The target was thioredoxin from Blumeria hordei, with the sequence: MVIHTITSLDGYRELVRNHERVVVQFTADWCGPCKTIAPKLQELSEEFKNIHFTSANVDHSLDLCAEFNIKSIPSFIAVKNGNKNGHIVGGSYSSLRQIIEDLARP

The starting nanobody, numbered sequentially along its chain, was: QVQLQESGGGLVQAGGSLRLSCAVSGITGIPHGEYWYRQAPGKQRELVAIIKRSGRITYADSAKGRFTISRDNTKNTVYLQMDNLKPEDTAVYYCNAARDYDLYWGQGTQVTVSS

Modelled complex:
């Protein structure tokens, strides 16, 4: 498991500058659906090692939420070469897997 | 629809006090979390205080000892009492809430602290 924490927009910008493929999960401790999807995100992080998996806790990262217009959680953003490659809202594993498979393509 | 409306901002001399209010409408029950953030000119938004539905309160280091967050459940209103204000506290203050996995942002209220 390596799900890295992002706490700011500056931290996000540094990550996408240094990593070709990034996934950001927007989450919170009080979010039941976020907890339900978490084990599957962990499994994906072990399967797709060319992707940098990250987490942003909305209690502490509203500037990042505002940047991506995140209106609900869980939400996931896929970023490839610093560009938004995908965006899903909700805790659907099949949707999450699809966006991650797309992100992983050369 | 859910709306958050901040009020109580204004101009105050250093050492003074202000009480900000955030009225929450269009929501039933108590949100999972309610937040005060602020944004000074040229800076990113920063957390000031959190009050959770459980009653748990967290303050940023810059607010500890000077600011107090509270909630009136009968009015669905969150307050930020700001005492011993300093010019560094000058910012737009934003109220935010989280309910049913949705996030809501207020429009902000200006606080200006002069020397």

All structures and binding outcomes described here were predicted by computation, and none was measured in an assay.

## Mutant 1: Y35F

Owing to Y35F in CDR1, the modelled complex weakened. The original tyrosine had packed against target D59 and formed a hydrogen bond with it. The mutant could not be placed reliably on the target, but phenylalanine lacks the hydroxyl needed for that bond, which offered a likely explanation. The starting sequence remained the working design.

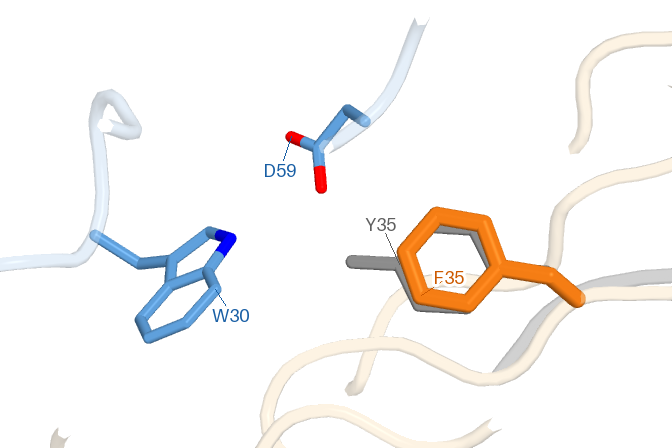
Y35F near target W30 and D59, with the old side chain in gray, the new one in orange and target residues in blue. Dashes in these pictures mark polar contacts in a single prediction; only those that persist from model to model count as bonds in the text.

## Mutant 2: Y35F/A98G

Computed against the working design, Y35F/A98G was negative for binding and was dropped. Besides removing the hydroxyl directed at target D59, it deleted the CDR3 methyl group that had rested on target W30. No dependable bound structure emerged, and the glycine's share in the decline could not be determined.

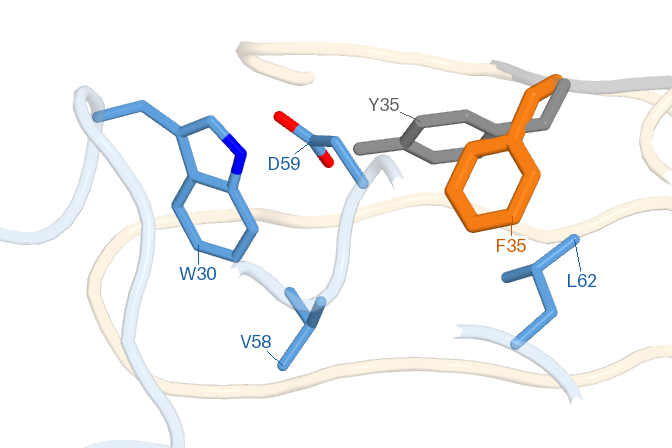
The Y35F substitution of this pair, with target W30, V58, D59 and L62.

## Mutant 3: Y35M

Within the binder, Y35M decreased the predicted affinity and was not kept. Methionine is flexible and largely nonpolar, offering neither the ring nor the hydroxyl with which tyrosine had engaged target D59. Its own contacts were uncertain, but the result again suggested that this aspartate needed a polar partner.

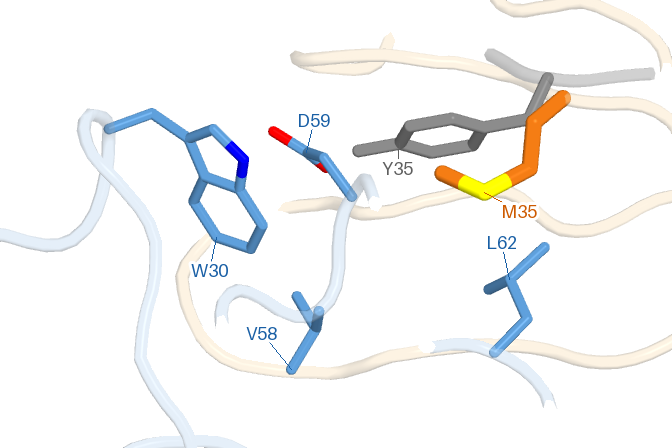
Y35M beside target W30, V58, D59 and L62.

## Mutant 4: N96Q

Modelling of N96Q in CDR3 indicated impaired binding, so asparagine was retained. It had lain against target L62. Glutamine carries the same amide on a chain longer by a methylene group, which may have been hard to accommodate, although there was no trustworthy model of the complex to confirm this.

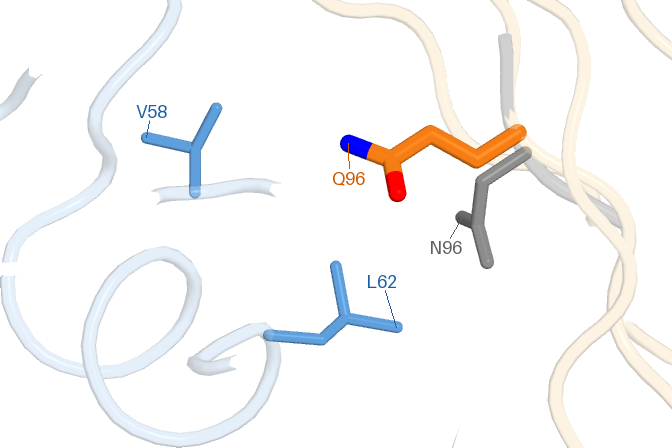
N96Q with target V58 and L62.

## Mutant 5: Y35R/L103F

Following Y35R/L103F, the binder was expected to bind less tightly, and the pair was discarded. Binder Y35 had bonded to target D59, while L103 in CDR3 had packed against target W30, V58 and K71 and shared a backbone hydrogen bond with K71. Arginine can in principle pair with aspartate, and phenylalanine adds nonpolar bulk, but the new geometry was unresolved and neither substitution could be blamed alone.

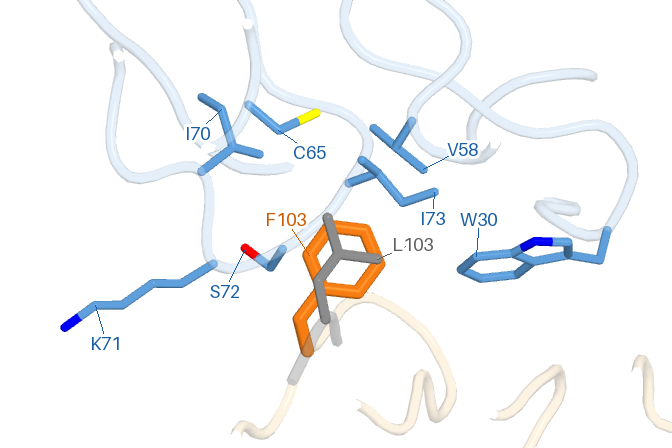
The L103F substitution of this pair, among target residues including W30, V58, C65 and K71.

## Mutant 6: L103Y

Engineered into the working design, L103Y loosened predicted binding and was rejected. The leucine had fitted against target W30, V58 and K71, whereas the tyrosine mutant had no well-defined placement. A rigid ring with a polar tip plausibly suited this largely nonpolar patch less well than a compact, branched side chain.

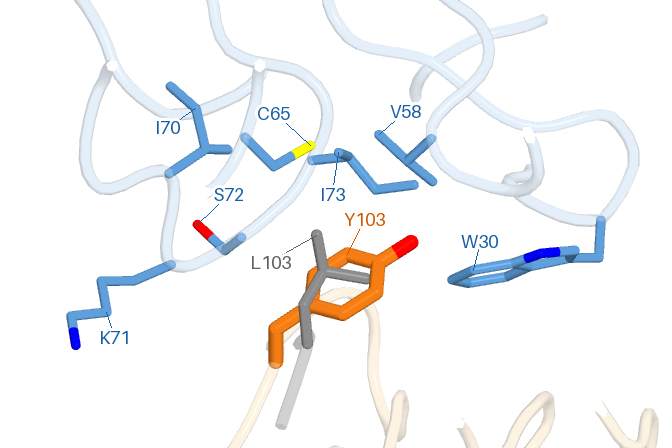
L103Y among target residues including W30, V58, I70 and K71.

## Mutant 7: H32D/Y101M

Owing to H32D/Y101M, the complex was predicted to weaken, and the starting sequence stayed in place. H32 in CDR1 had leaned on target W30. Y101 in CDR3 had covered target W30, C31, P33 and I73, bonding to I73 backbone to backbone. A charge beside the tryptophan or altered CDR3 packing could have been responsible, but the substitutions were not separated and the mutant's contacts were unclear.

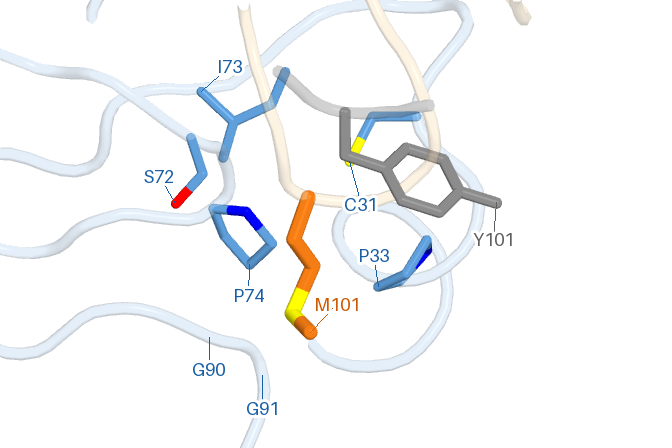
The Y101M substitution of this pair, with target residues including C31, P33 and I73.

## Mutant 8: T58E

The computed effect of T58E in CDR2 was positive for binding. Threonine had made no consistent contact, whereas glutamate formed a hydrogen bond with target H60, probably helped by its longer reach. Elsewhere, binder Y35 gained packing against target L62, binder Y37 bonded to that leucine's backbone, and binder Q44 met target L9, although binder L103 lost contact with target W30. This mutant became the working design.

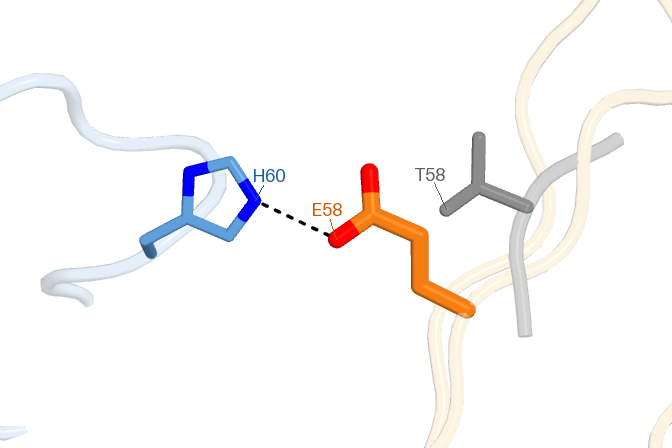
T58E with target H60.

## Mutant 9: Y101N

Within CDR3, Y101N increased the predicted affinity and was carried forward. Asparagine gave up the tyrosine's contact with target C31 but kept the packing against target P33 and I73 and the backbone hydrogen bond to I73. The aromatic ring therefore appeared dispensable, though the contacts did not explain why the smaller residue did better.

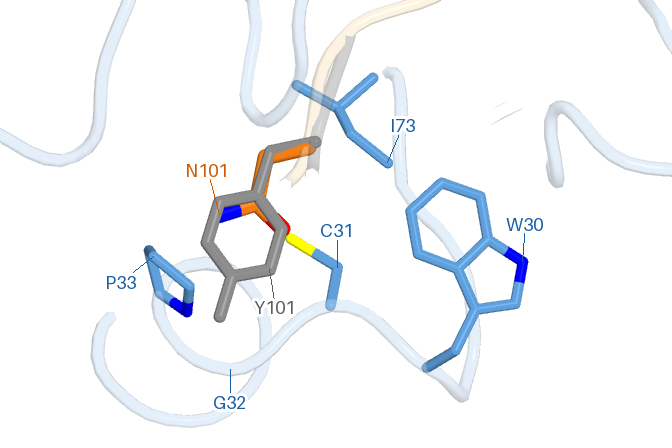
Y101N beside target W30, C31, G32, P33 and I73.

## Mutant 10: A98G

Modelling of A98G in CDR3 showed essentially unaltered binding. Alanine had rested on target W30, which glycine only grazed. Binder L103 regained contact with that tryptophan, perhaps compensating, while binder N101 lost its packing against target I73. The methyl group seemed inessential in this background, but alanine stayed in the working design.

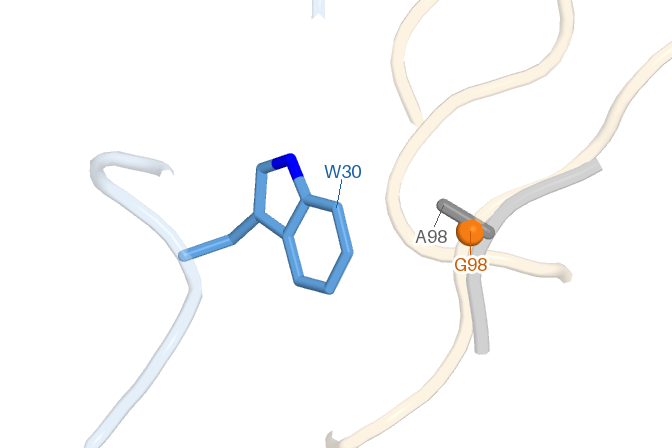
A98G with target W30.

## Mutant 11: K52Y

Following K52Y in CDR2, the binder was predicted to hold the target more tightly. Lysine had formed a salt bridge with target D59, and tyrosine packed against the same residue instead. Salt bridges near solvent often contribute little because both charges must shed water, so a broad, less flexible ring may have been the better partner. K52Y joined T58E/Y101N in the working design.

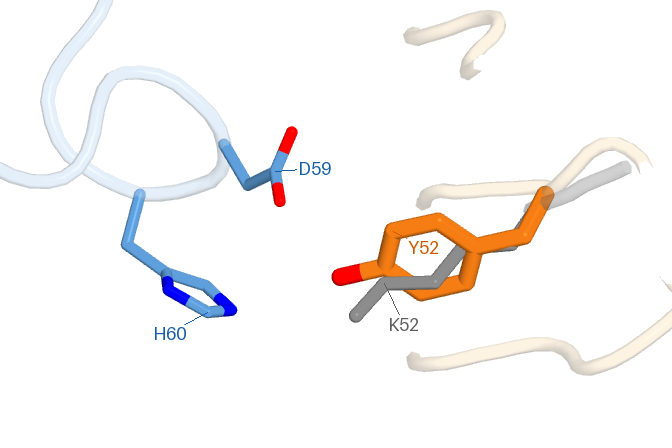
K52Y beside target D59 and H60.

## Mutant 12: L103M

Engineered into CDR3, L103M greatly loosened predicted binding and was discarded. Methionine preserved the packing against target V58, I70 and K71 and the backbone bond to K71, but lost target C65. Binder Y35 also lost its packing against target L62, as did binder Y52 against target D59.

New hydrogen bonds, from binder Y37 to the target D59 backbone and from binder N101 and D102 to target S72, did not make up the difference. Together with L103Y, this suggested that the site favored leucine's branched shape and that hydrophobicity alone was insufficient.

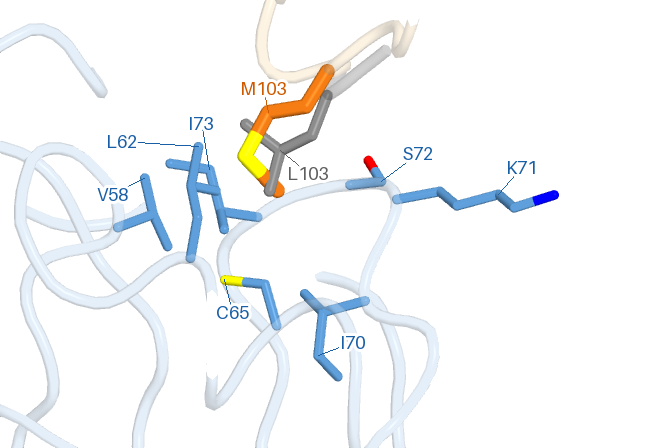
L103M among target residues including V58, C65, I70 and K71.

## Mutant 13: Y35F

Owing to Y35F, now made in the T58E/Y101N/K52Y background, the modelled complex weakened sharply. Phenylalanine still packed against target D59 and L62, but the hydrogen bond to D59 disappeared, and a new bond from binder Y37 to that residue's backbone did not compensate. Because the ring contacts survived, the loss pointed to the hydroxyl itself. Tyrosine was retained.

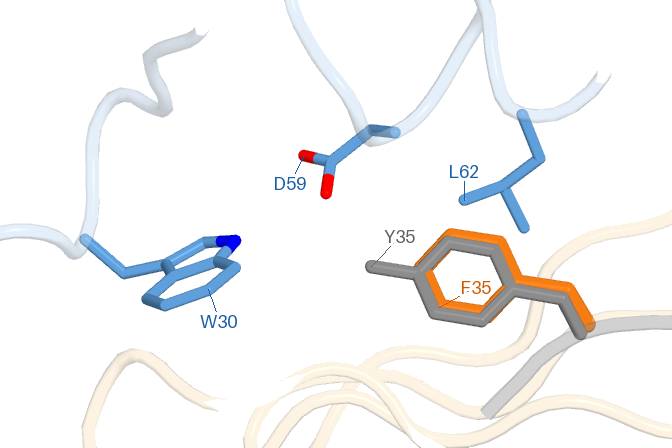
Y35F with target W30, D59 and L62.

## Mutant 14: G33A/R99K

Computed against the working design, G33A/R99K was favorable for binding, and both substitutions were adopted. In CDR1, glycine had lacked any stable contact, and alanine only brushed target W30 and D59. In CDR3, neither arginine nor lysine engaged the target persistently. However, binder Y52 gained a hydrogen bond to target D59, and binder Y37 gained one to its backbone. The benefit may thus have come indirectly through loop conformation, and it could not be assigned to either substitution.

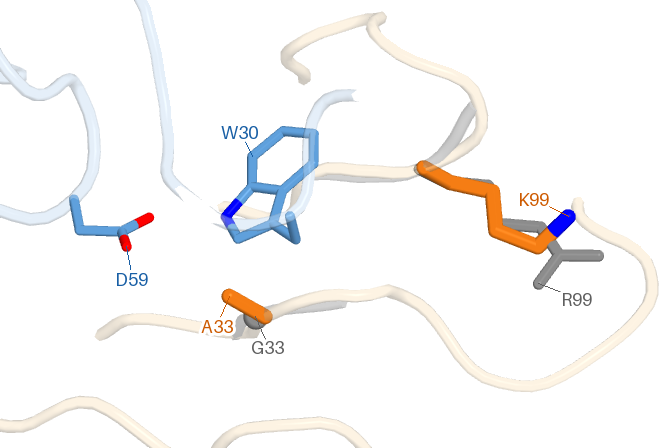
G33A/R99K, shown with target W30 and D59.

## Mutant 15: D102I

Within the binder, D102I did not appreciably alter the predicted affinity and was not adopted. Both side chains at this CDR3 position merely skimmed target K71 and S72, which probably explained why a charge could be exchanged for a nonpolar group. Binder W105, in the framework, gained packing against target L62 and A66 without evident benefit.

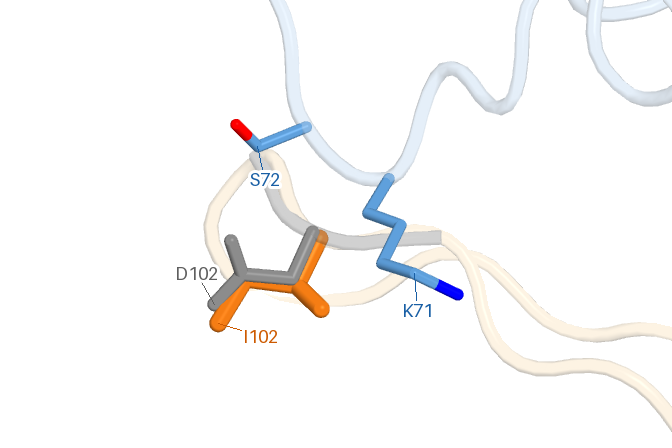
D102I near target K71 and S72.

## Mutant 16: I50K

Modelling of I50K in CDR2 indicated severely impaired binding, and isoleucine was kept. It had packed against target D59, whereas no credible binding arrangement was found for the mutant. Although lysine might seem a natural partner for aspartate, it may have removed useful packing and introduced a charge where it could not be satisfied.

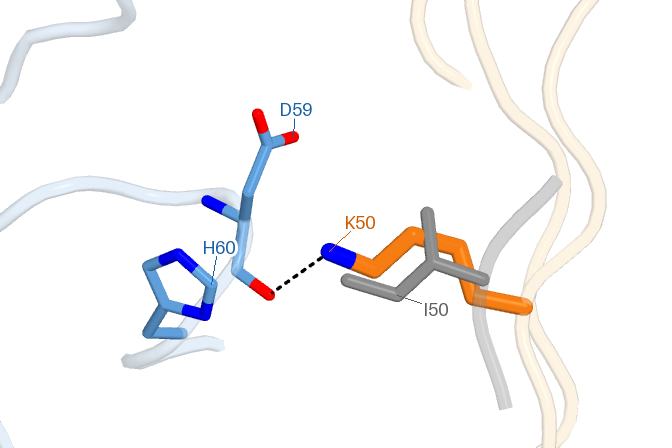
I50K beside target D59 and H60.

## Mutant 17: I50P

Following I50P, the binder was expected to bind far less tightly, and the working design was left unchanged. Proline did not maintain the isoleucine's contact with target D59, and binder Y52 lost its hydrogen bond to the same residue. Proline constrains the backbone and lacks an amide hydrogen, so it may also have disturbed the strand leading into the CDR2 loop. Both replacements of I50 were consistent with a need for its nonpolar bulk.

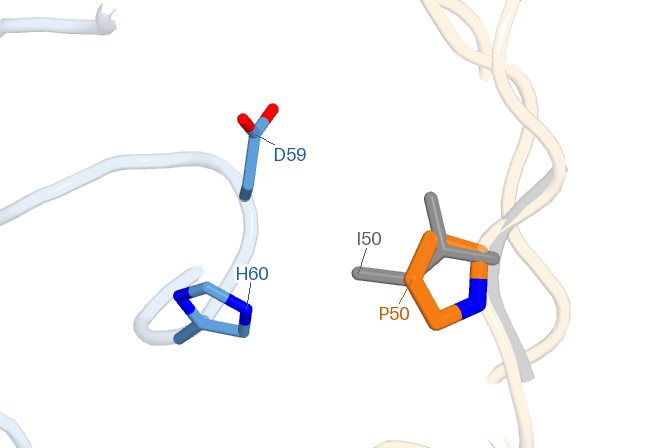
I50P beside target D59 and H60.

## Mutant 18: N96V

Engineered into CDR3, N96V roughly preserved predicted binding and was not carried forward. Valine lay against target L62 as asparagine had. Binder N101 and D102 gained hydrogen bonds to target S72, and binder W105 reached target L62, while bonds from binder Y37 to the target S61 backbone and from binder Q44 to target D10 were lost. Set beside N96Q, made in an earlier background, this suggested that size mattered more here than polarity.

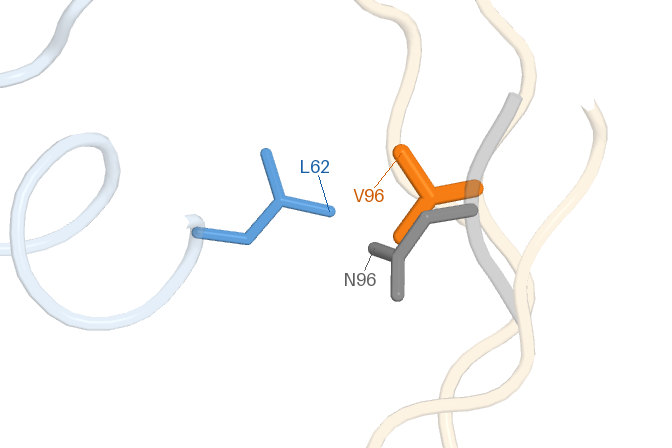
N96V with target L62.

## Mutant 19: Y52W

With Y52W in CDR2, the modelled complex stayed about as strong as before, so tyrosine was retained. Tryptophan likewise packed against target D59 and hydrogen-bonded to it, in keeping with both residues having an aromatic ring and a donor group. Binder I50 gained contact with target H60, while binder Q44 lost contact with target L9.

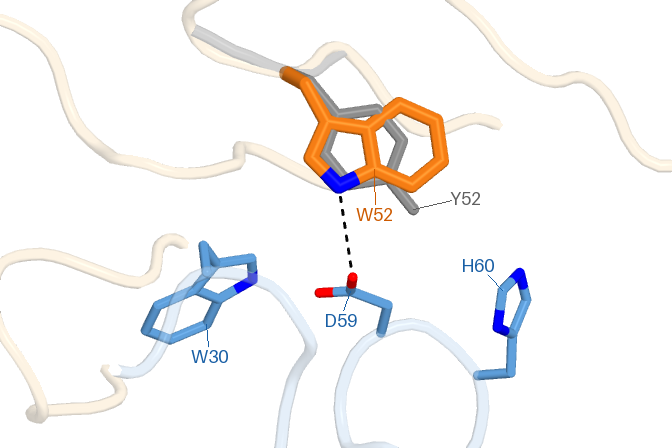
Y52W with target W30, D59 and H60.

## The resulting design

The best design overall was mutant 14, which carried G33A/K52Y/T58E/R99K/Y101N. It was predicted to bind far better than the starting nanobody, and its interface was modelled with confidence.

Its sequence was: QVQLQESGGGLVQAGGSLRLSCAVSGITGIPHAEYWYRQAPGKQRELVAIIYRSGRIEYADSAKGRFTISRDNTKNTVYLQMDNLKPEDTAVYYCNAAKDNDLYWGQGTQVTVSS

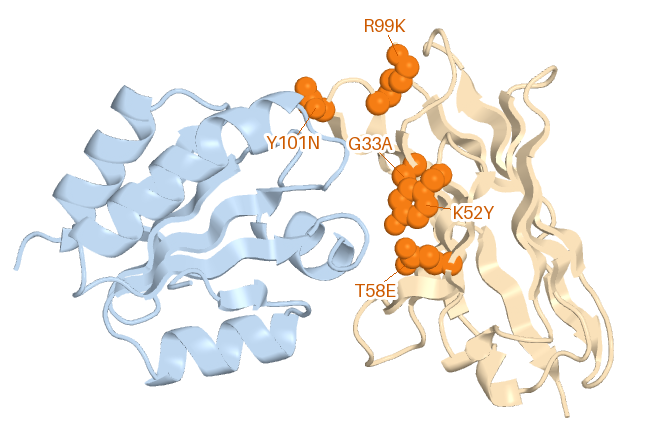
The whole final complex, with the target in pale blue, the binder in pale orange and side chains that differ from the start as orange spheres.

The predictions favored a binder that surrounded target D59 with packing and neutral hydrogen-bond donors. On the binder, this meant tyrosine with its hydroxyl at position 35, isoleucine at 50, and an aromatic donor, either tyrosine or tryptophan, at 52. Glutamate at 58 extended the interface to target H60. The framework also took part, although it was not varied: binder Y37 bonded to the backbone of target D59, S61 and L62, binder Q44 met target L9 and D10, and binder W105 lay against target C65.

In CDR3, the predictions favored leucine at 103, against target V58, C65, I70 and K71, and asparagine over tyrosine at 101, beside target P33 and I73. Both positions also made backbone hydrogen bonds to the target. Binder position 96 accepted a compact asparagine or valine, while 98 tolerated glycine and 102 isoleucine. The changes to avoid, as far as predicted binding was concerned, were removing the hydroxyl at 35, placing lysine or proline at 50, lengthening 96 to glutamine, and exchanging the leucine at 103 for methionine or tyrosine.